# Tuning a nanobody against CzcR

The target is CzcR, a helix-turn-helix transcriptional regulator from the Bacillus cereus group. The site is a mostly helical surface that mixes charged and hydrophobic side chains, and the binder is a 118-residue nanobody.

Target sequence, possibly a single domain: MNVFDFKVFTYVARLNSISLAAKELHMTQPAITHIINKLEKRYAITLFDRSRQGTILTENGKEFLVGVNRLLMEYEKLEETAFQLKNKSLYKIVLYKLN

Starting nanobody: QVQLVESGGGLVQPGGSLRLSCAASGFDISFYSMNWYRQVPGQGLEWVTSISVQGATRYADSVKGRFTVSRDNPKSTVSLQMNSLKPEDTGVYYCMARGDMNPDIKHWGQGTQVTVSS

Folding the sequences together gives this model.
């Protein structure tokens, strides 16, 4: 499992449609279905009801989405921390060369 | 039809404030990072600030502490609060939406003029 899979889940959840998510993500519908099935199998939960009305979050899917959004927020904080740490190293190198 | 429309520009004295707005239509901004750029006379296009799909903000050093970006996904709007404005902030401000998972997809607004002078 990776961050990409969780992002794909959020697209399907928001669009209520694997086909619309495929269009937005520039992915095939089978690729998105595979990711959703992998998530459901990994966590032993049903995330979506698939009906004529589209691909709609279950009650468990809604709770899972809350957790996924928290995870994605923390991932962005980590990316910002890494960026700041890299900039500290570059700043020390520049300061050294100026002295 | 995809569209971004900036508003809220104008003439202001140094030290003043303006609030820019960017209204999006024809697409869902919740799947986009939202960005402000400016065209300063005699310079190229300059990145000003970004706000991610999760709400994380980044600022150019020249505007940190003075500018605040925010987004309201239900209203399909992005705002830029500009405080302590300086003459060097003068330029045309553009809103730009960049696909979060498809960063080659970019939508640009037409721009709004900000002029800071005494």
């Amino acid at each position: 499992m990776n961050v990409f899979d969780f992002k794909v889940f959020t697209y399907v959840a928001r669009l209520n449609s694997i086909s619309l998510a495929a269009k937005e993500l520039h992915m095939t519908q089978p690729a998105i279905t595979h990711i959703i099935n992998k998530l459901e199998k990994r966590y032993a939960i049903t995330l979506f009801d698939r009906s004529r009305q589209g691909t709609i979050l279950t009650e468990n899917g809604k709770e899972f989405l809350v957790g996924v959004n928290r995870l994605l927020m923390e991932y962005e904080k980590l990316e910002e921390t890494a960026f700041q740490l890299k900039n500290k190293s570059l700043y020390k190198i520049v300061l050294y060369k100026l002295n | 039809q995809v569209q971004l429309v900036e508003s809220g520009g104008g003439l202001v004295q140094p030290g003043g404030s303006l609030r820019l707005s960017c209204a999006a239509s024809g697409f869902d901004i919740s799947f986009y990072s939202m960005n402000w750029y400016r065209q300063v006379p005699g310079q190229g296009l300059e990145w000003v600030t970004s706000i991610s799909v999760q709400g994380a903000t980044r600022y150019a050093d020249s505007v940190k502490g003075r500018f605040t970006v925010s987004r309201d996904n239900p209203k399909s709007t992005v705002s830029l609060q500009m405080n302590s404005l300086k003459p060097e902030d003068t330029g045309v401000y553009y809103c730009m939406a960049r696909g979060d998972m498809n960063p080659d997809i970019k939508h640009w607004g037409q721009g709004t003029q900000v002029t800071v002078s005494s």

Numbering runs sequentially along each chain and follows no antibody scheme. At the start, the binder's CDR1 loop lies near target Arg14, CDR2 near target Glu76 and Glu80, and CDR3 near target Lys7 and Leu25. Every structure and outcome here is a prediction, with no experimental measurement behind it. Each mutant is compared with its parent, the best design so far.

## Tyr32→Arg and Asn102→Val

Binder Tyr32 in CDR1 grazes target Glu24, while Asn102 in CDR3 hydrogen-bonds to the backbone of target Glu24 and Leu25. With arginine and valine in their places, is binding up, down or flat?

Down, by prediction. No reliable pose emerges. Valine's side chain cannot form hydrogen bonds, but either substitution could be responsible.

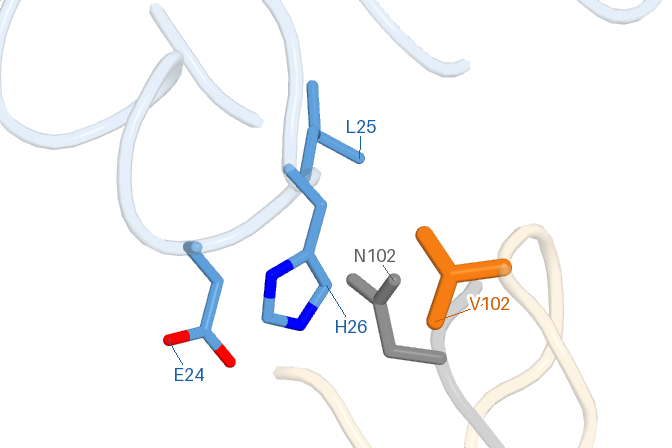
Asn102→Val near target Glu24, Leu25 and His26, with the old side chain gray, the new one orange and target residues blue. Only one of the repeated predictions is pictured each time, with dashes for its possible hydrogen bonds; the text counts only contacts that most of the models share.

## Tyr32→Met

Does replacing only Tyr32, beside target Glu24, with flexible methionine impair binding?

Yes, predicted binding is impaired, and the nanobody's placement becomes uncertain. Tyrosine's slight contact does not explain this.

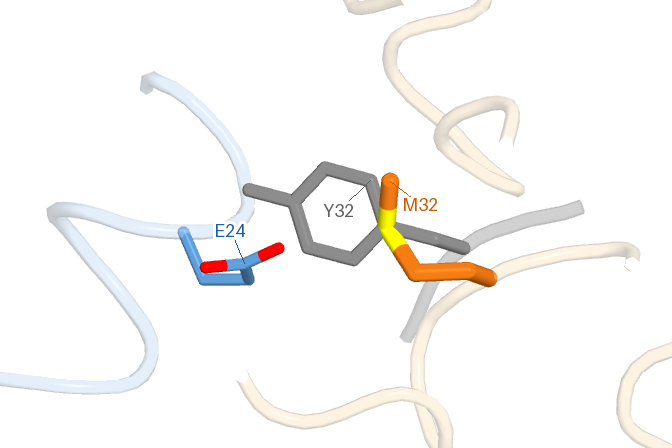
Tyr32→Met beside target Glu24.

## Ser30→Gly

Ser30 in CDR1 hydrogen-bonds to target Arg14. Does glycine leave affinity intact?

Yes, computed affinity is about the same, and the parent stays. Gly30 only brushes Arg14, so the serine's bond seems dispensable.

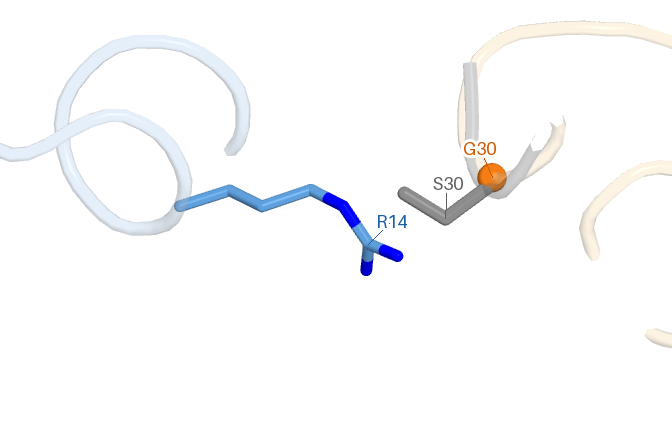
Ser30→Gly beside target Arg14.

## Tyr32→Leu

Suppose the parent trades Tyr32, with its light touch on target Glu24, for branched leucine. Which way would binding move?

Downward, most likely, and the model finds no convincing pose. With methionine also faring worse, tyrosine's ring or hydroxyl may help shape the binder's loops.

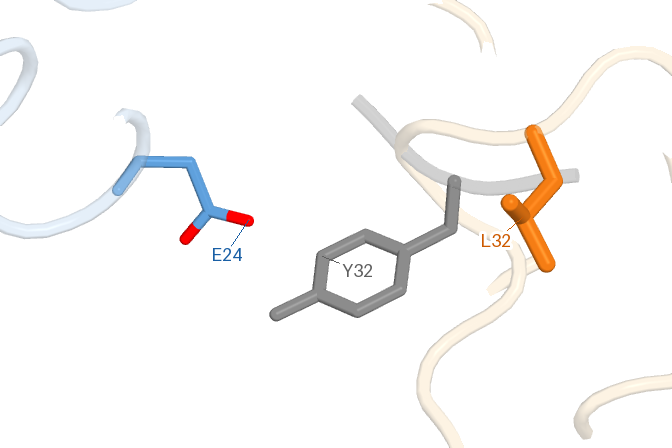
Tyr32→Leu beside target Glu24.

## Ser30→Gly and Gln54→Trp

Binder Ser30 bonds to target Arg14, and Gln54 in CDR2 rests against target Leu72, Met73 and Glu76. Is a glycine and tryptophan pair one to keep, cut or shrug at?

Cut; predicted binding worsens, with no dependable pose. Since Ser30→Gly alone is neutral, suspicion falls on tryptophan's bulk, or on the combination.

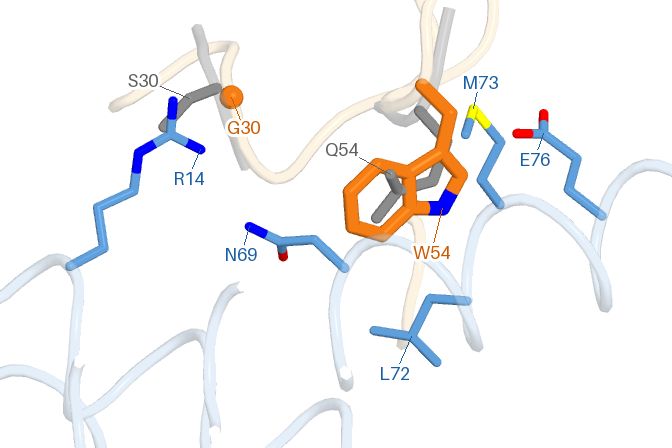
Ser30→Gly and Gln54→Trp with target Arg14, Leu72, Met73 and Glu76.

## Met101→Trp

Met101 in CDR3 nestles among target Phe4, Lys7, Tyr11 and Leu25. Does the tryptophan mutant show enhanced affinity over the parent?

No, predicted affinity is diminished, and the complex is poorly defined. A large, rigid ring may not fit where methionine can bend.

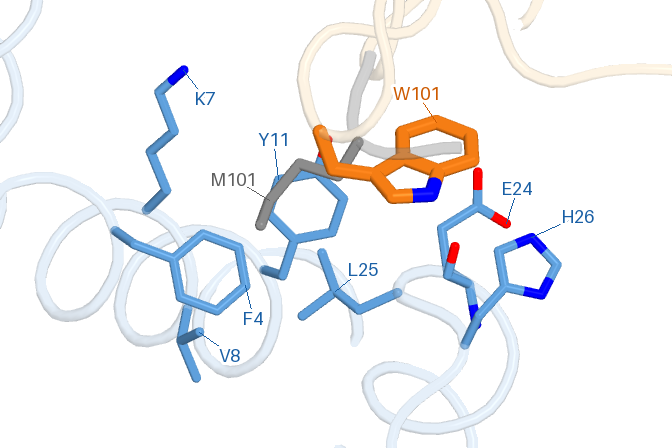
Met101→Trp among target Phe4, Lys7, Tyr11 and Leu25.

## Gln54→Tyr and Asp104→Ser

Binder Gln54 lies against target Leu72, Met73 and Glu76, while Asp104 in CDR3 has no lasting target contact. With tyrosine and serine, is binding up, down or flat?

Up, in the model, and this mutant becomes the parent. Tyr54 contacts target Lys7, Thr10, Leu72 and Met73, hydrogen-bonding to Thr10, while Ser104 finds no steady partner. The pose shifts: binder Asp100 and Asn102 gain hydrogen bonds to target Tyr11 and His26 respectively, and Ser30 loses its bond to Arg14. A ring with a polar tip plausibly suits this mixed patch, though neither substitution is tested alone.

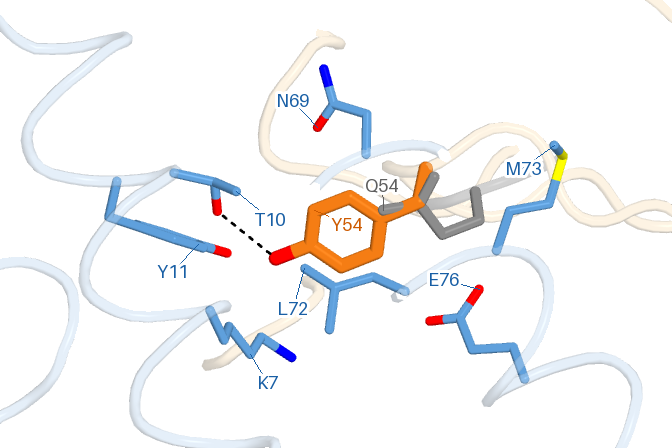
Gln54→Tyr among target Lys7, Thr10, Leu72 and Met73.

## Phe31→Leu

Phe31 in CDR1 leans on target Tyr11, Arg14 and Leu15. Does leucine impair binding?

No, it improves predicted binding and is carried forward. Leu31 keeps the contacts with Tyr11 and Leu15, while binder Val53 now meets Arg14. Binder Asn102 gains a hydrogen bond to target Glu24, and the Met101 backbone gains one to target His26. The smaller hydrophobic residue may let neighboring loops settle closer.

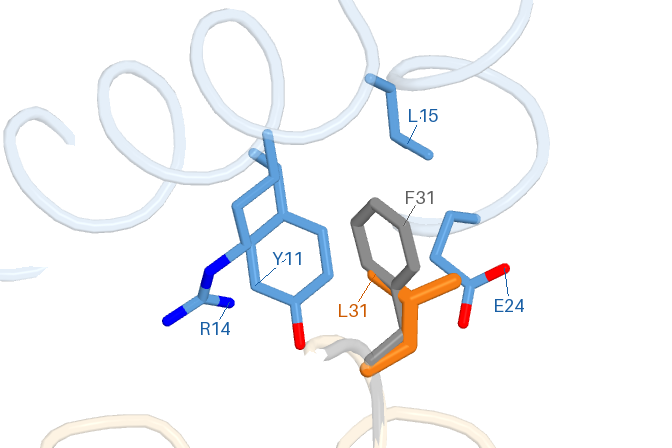
Phe31→Leu with target Tyr11, Arg14 and Leu15.

## Ser52→Lys

Ser52 in CDR2 hydrogen-bonds to target Glu76. Does lysine leave affinity unchanged?

No, computed affinity actually increases, so lysine joins the parent. It lies against Glu76 in a shifted pose. Binder Leu31 gains contact with target Arg14 as Val53 loses it, Tyr32 bonds to target Glu24, and Tyr54 leaves target Thr10. Positive charge probably suits the target's acidic Glu76 and Glu80.

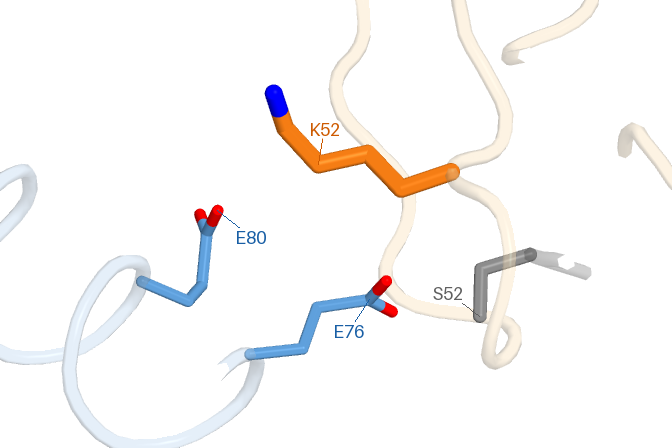
Ser52→Lys near target Glu76 and Glu80.

## Arg58→Val

Arg58 in CDR2 forms a salt bridge with target Glu80 and touches target Phe83. If the parent acquires valine here, which way would binding move?

Upward, the model predicts, and valine is retained. It sits against Glu80 as the pose shifts again. Binder Tyr54 regains its bond to target Thr10, Leu31 trades target Arg14 and Leu15 for Glu24, and Tyr32 loses its bond to Glu24. The arginine may be expendable because binder Lys52 can pair with Glu80 instead.

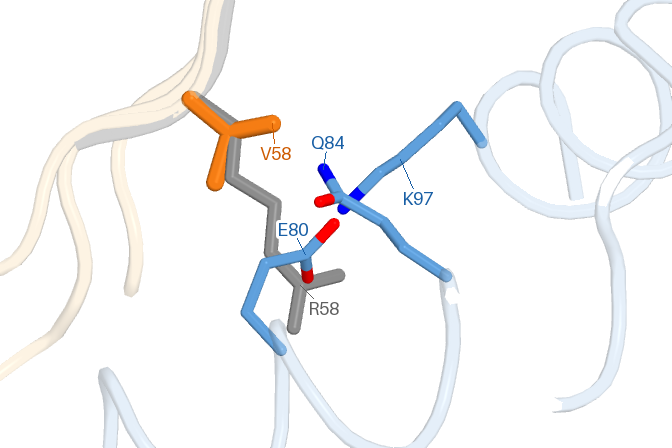
Arg58→Val near target Glu80, Gln84 and Lys97, with the old binder laid onto the new pose.

## Val53→Gln and Met101→Leu

In CDR2, the Val53 backbone hydrogen-bonds to target Glu76. Binder Met101 contacts target Lys7, Tyr11 and Leu25, and its backbone bonds to His26. Should glutamine and leucine be kept, cut or treated as neutral?

Cut; predicted binding is far worse. Gln53 keeps the backbone bond and adds a hydrogen bond to Tyr11, but Leu101 retains only Leu25. Binder Asp100 and Asn102 also lose their bonds to Tyr11, Glu24 and His26. This suggests that CDR3 relies on methionine's reach, although glutamine may share the blame.

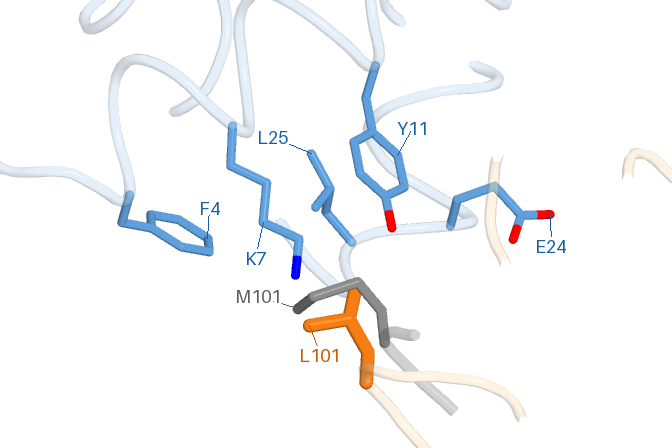
Met101→Leu with target Lys7, Tyr11 and Leu25.

## Ala56→Gly

Ala56 in CDR2 presses against target Glu76 and offers it a backbone hydrogen bond. Does the glycine mutant show enhanced affinity?

No, modelled affinity is diminished. The bond survives but the packing goes. Losing the methyl group may also loosen the loop.

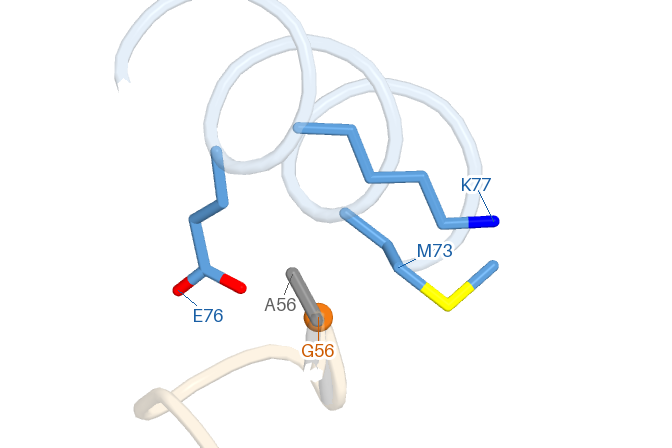
Ala56→Gly near target Met73, Glu76 and Lys77.

## Tyr54→Trp and Ala56→Ser

Binder Tyr54 now contacts target Lys7, Thr10, Arg14, Leu72, Met73 and Glu76, bonding to Thr10, while Ala56 rests on Glu76. With tryptophan and serine, is binding up, down or flat?

Sharply down, by prediction. Trp54 picks up target Tyr11 and Asn69 but loses Thr10, and Ser56 adds a bond to Glu76 while its packing moves to target Lys77. The lost Thr10 bond may matter, but the two effects cannot be separated.

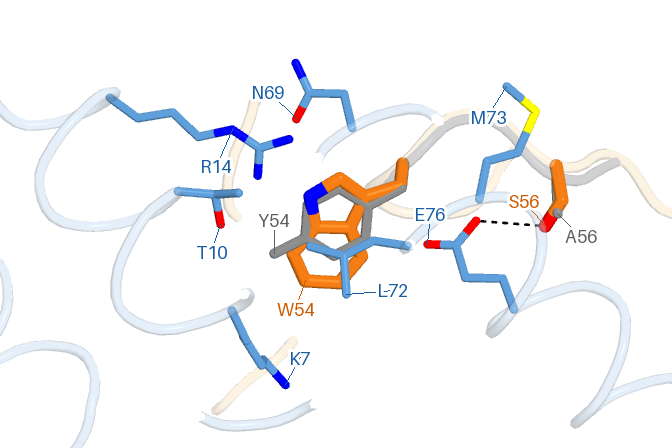
Tyr54→Trp and Ala56→Ser with target Thr10, Asn69, Met73 and Glu76.

## Arg98→Lys

Arg98 in CDR3 hydrogen-bonds to the backbone of target Asn99. Does lysine impair binding?

No, predicted binding is essentially intact, and the parent stays. Lys98 only skims Asn99, suggesting that this bond to the chain's end contributes little.

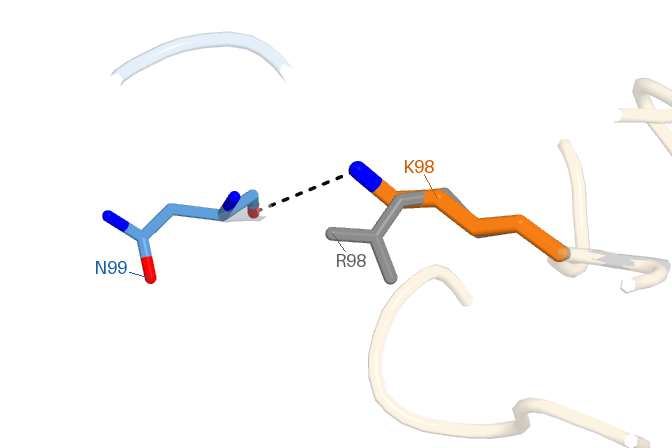
Arg98→Lys beside target Asn99.

## Lys52→Asn

Binder Lys52 lies against target Glu76 and now forms a salt bridge with Glu80, close to the like charge of target Lys97. Does asparagine leave affinity intact?

No, predicted affinity drops steeply, and no trustworthy pose remains. Asparagine, like the original serine, is short and neutral, so lysine's reach and charge probably outweigh any repulsion.

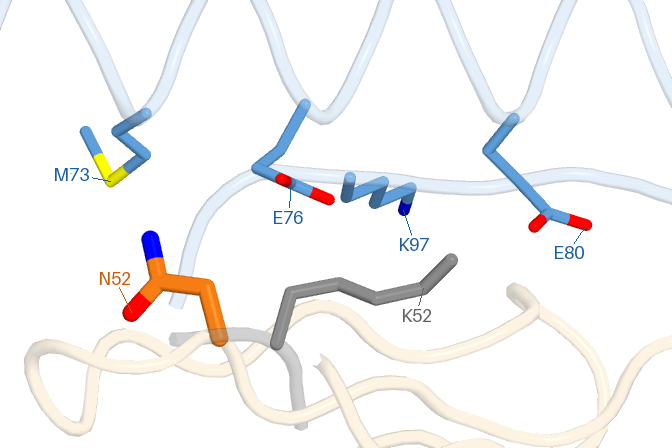
Lys52→Asn near target Glu76, Glu80 and Lys97.

## Asp100→Gln

Asp100 in CDR3 forms a salt bridge with target Lys7 and a hydrogen bond with target Tyr11. If it became glutamine, where would binding move?

Downward, the prediction says. Gln100 keeps the Tyr11 bond but loses the salt bridge. Bonds from binder Met101 to target His26 and from Asn102 to target Glu24 also vanish, so the charge pair likely positions the loop.

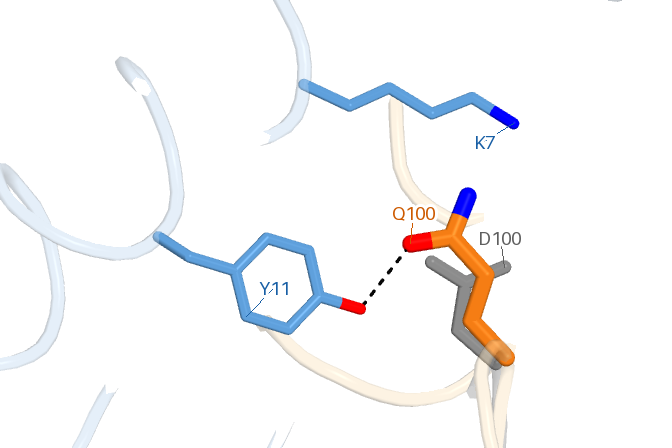
Asp100→Gln with target Lys7 and Tyr11.

## What CzcR wants from a binder

The best design carries Phe31→Leu, Ser52→Lys, Gln54→Tyr, Arg58→Val and Asp104→Ser. It is predicted to bind far better than the starting nanobody, with a confidently modelled interface.

Final sequence: QVQLVESGGGLVQPGGSLRLSCAASGFDISLYSMNWYRQVPGQGLEWVTSIKVYGATVYADSVKGRFTVSRDNPKSTVSLQMNSLKPEDTGVYYCMARGDMNPSIKHWGQGTQVTVSS

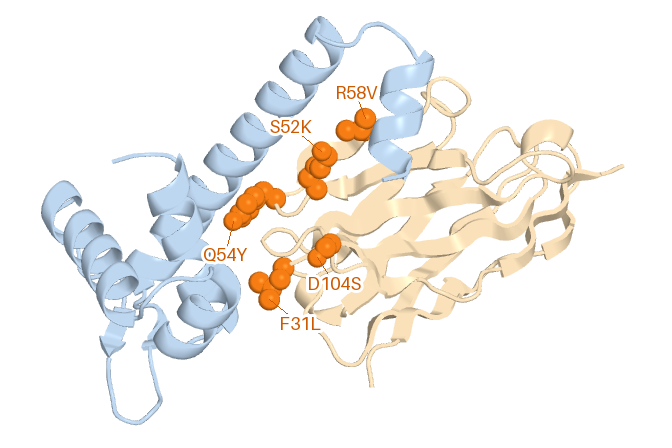
The final complex, with the target pale blue, the binder pale orange and the substituted side chains as orange spheres.

In CDR2, the predictions favor a long, positive side chain at 52 for target Glu80, a compact valine at 58, and a tyrosine at 54 that spans target Thr10, Leu72 and Met73. The backbone of binder residues 53 to 56 holds target Glu76, with alanine at 56 adding packing.

In CDR3, they favor an acid at 100 for target Lys7, flexible methionine at 101 against target Tyr11 and Leu25, and probably a hydrogen-bonding side chain at 102 for target Glu24 and His26. In CDR1, they prefer leucine to phenylalanine at 31 and keep tyrosine at 32, despite its modest contact. Glycine at 30 and lysine at 98 are tolerated.

The predictions argue against a short, neutral residue at 52, glycine at 56, losing the charge at 100, and tryptophan at 101 or, less certainly, at 54.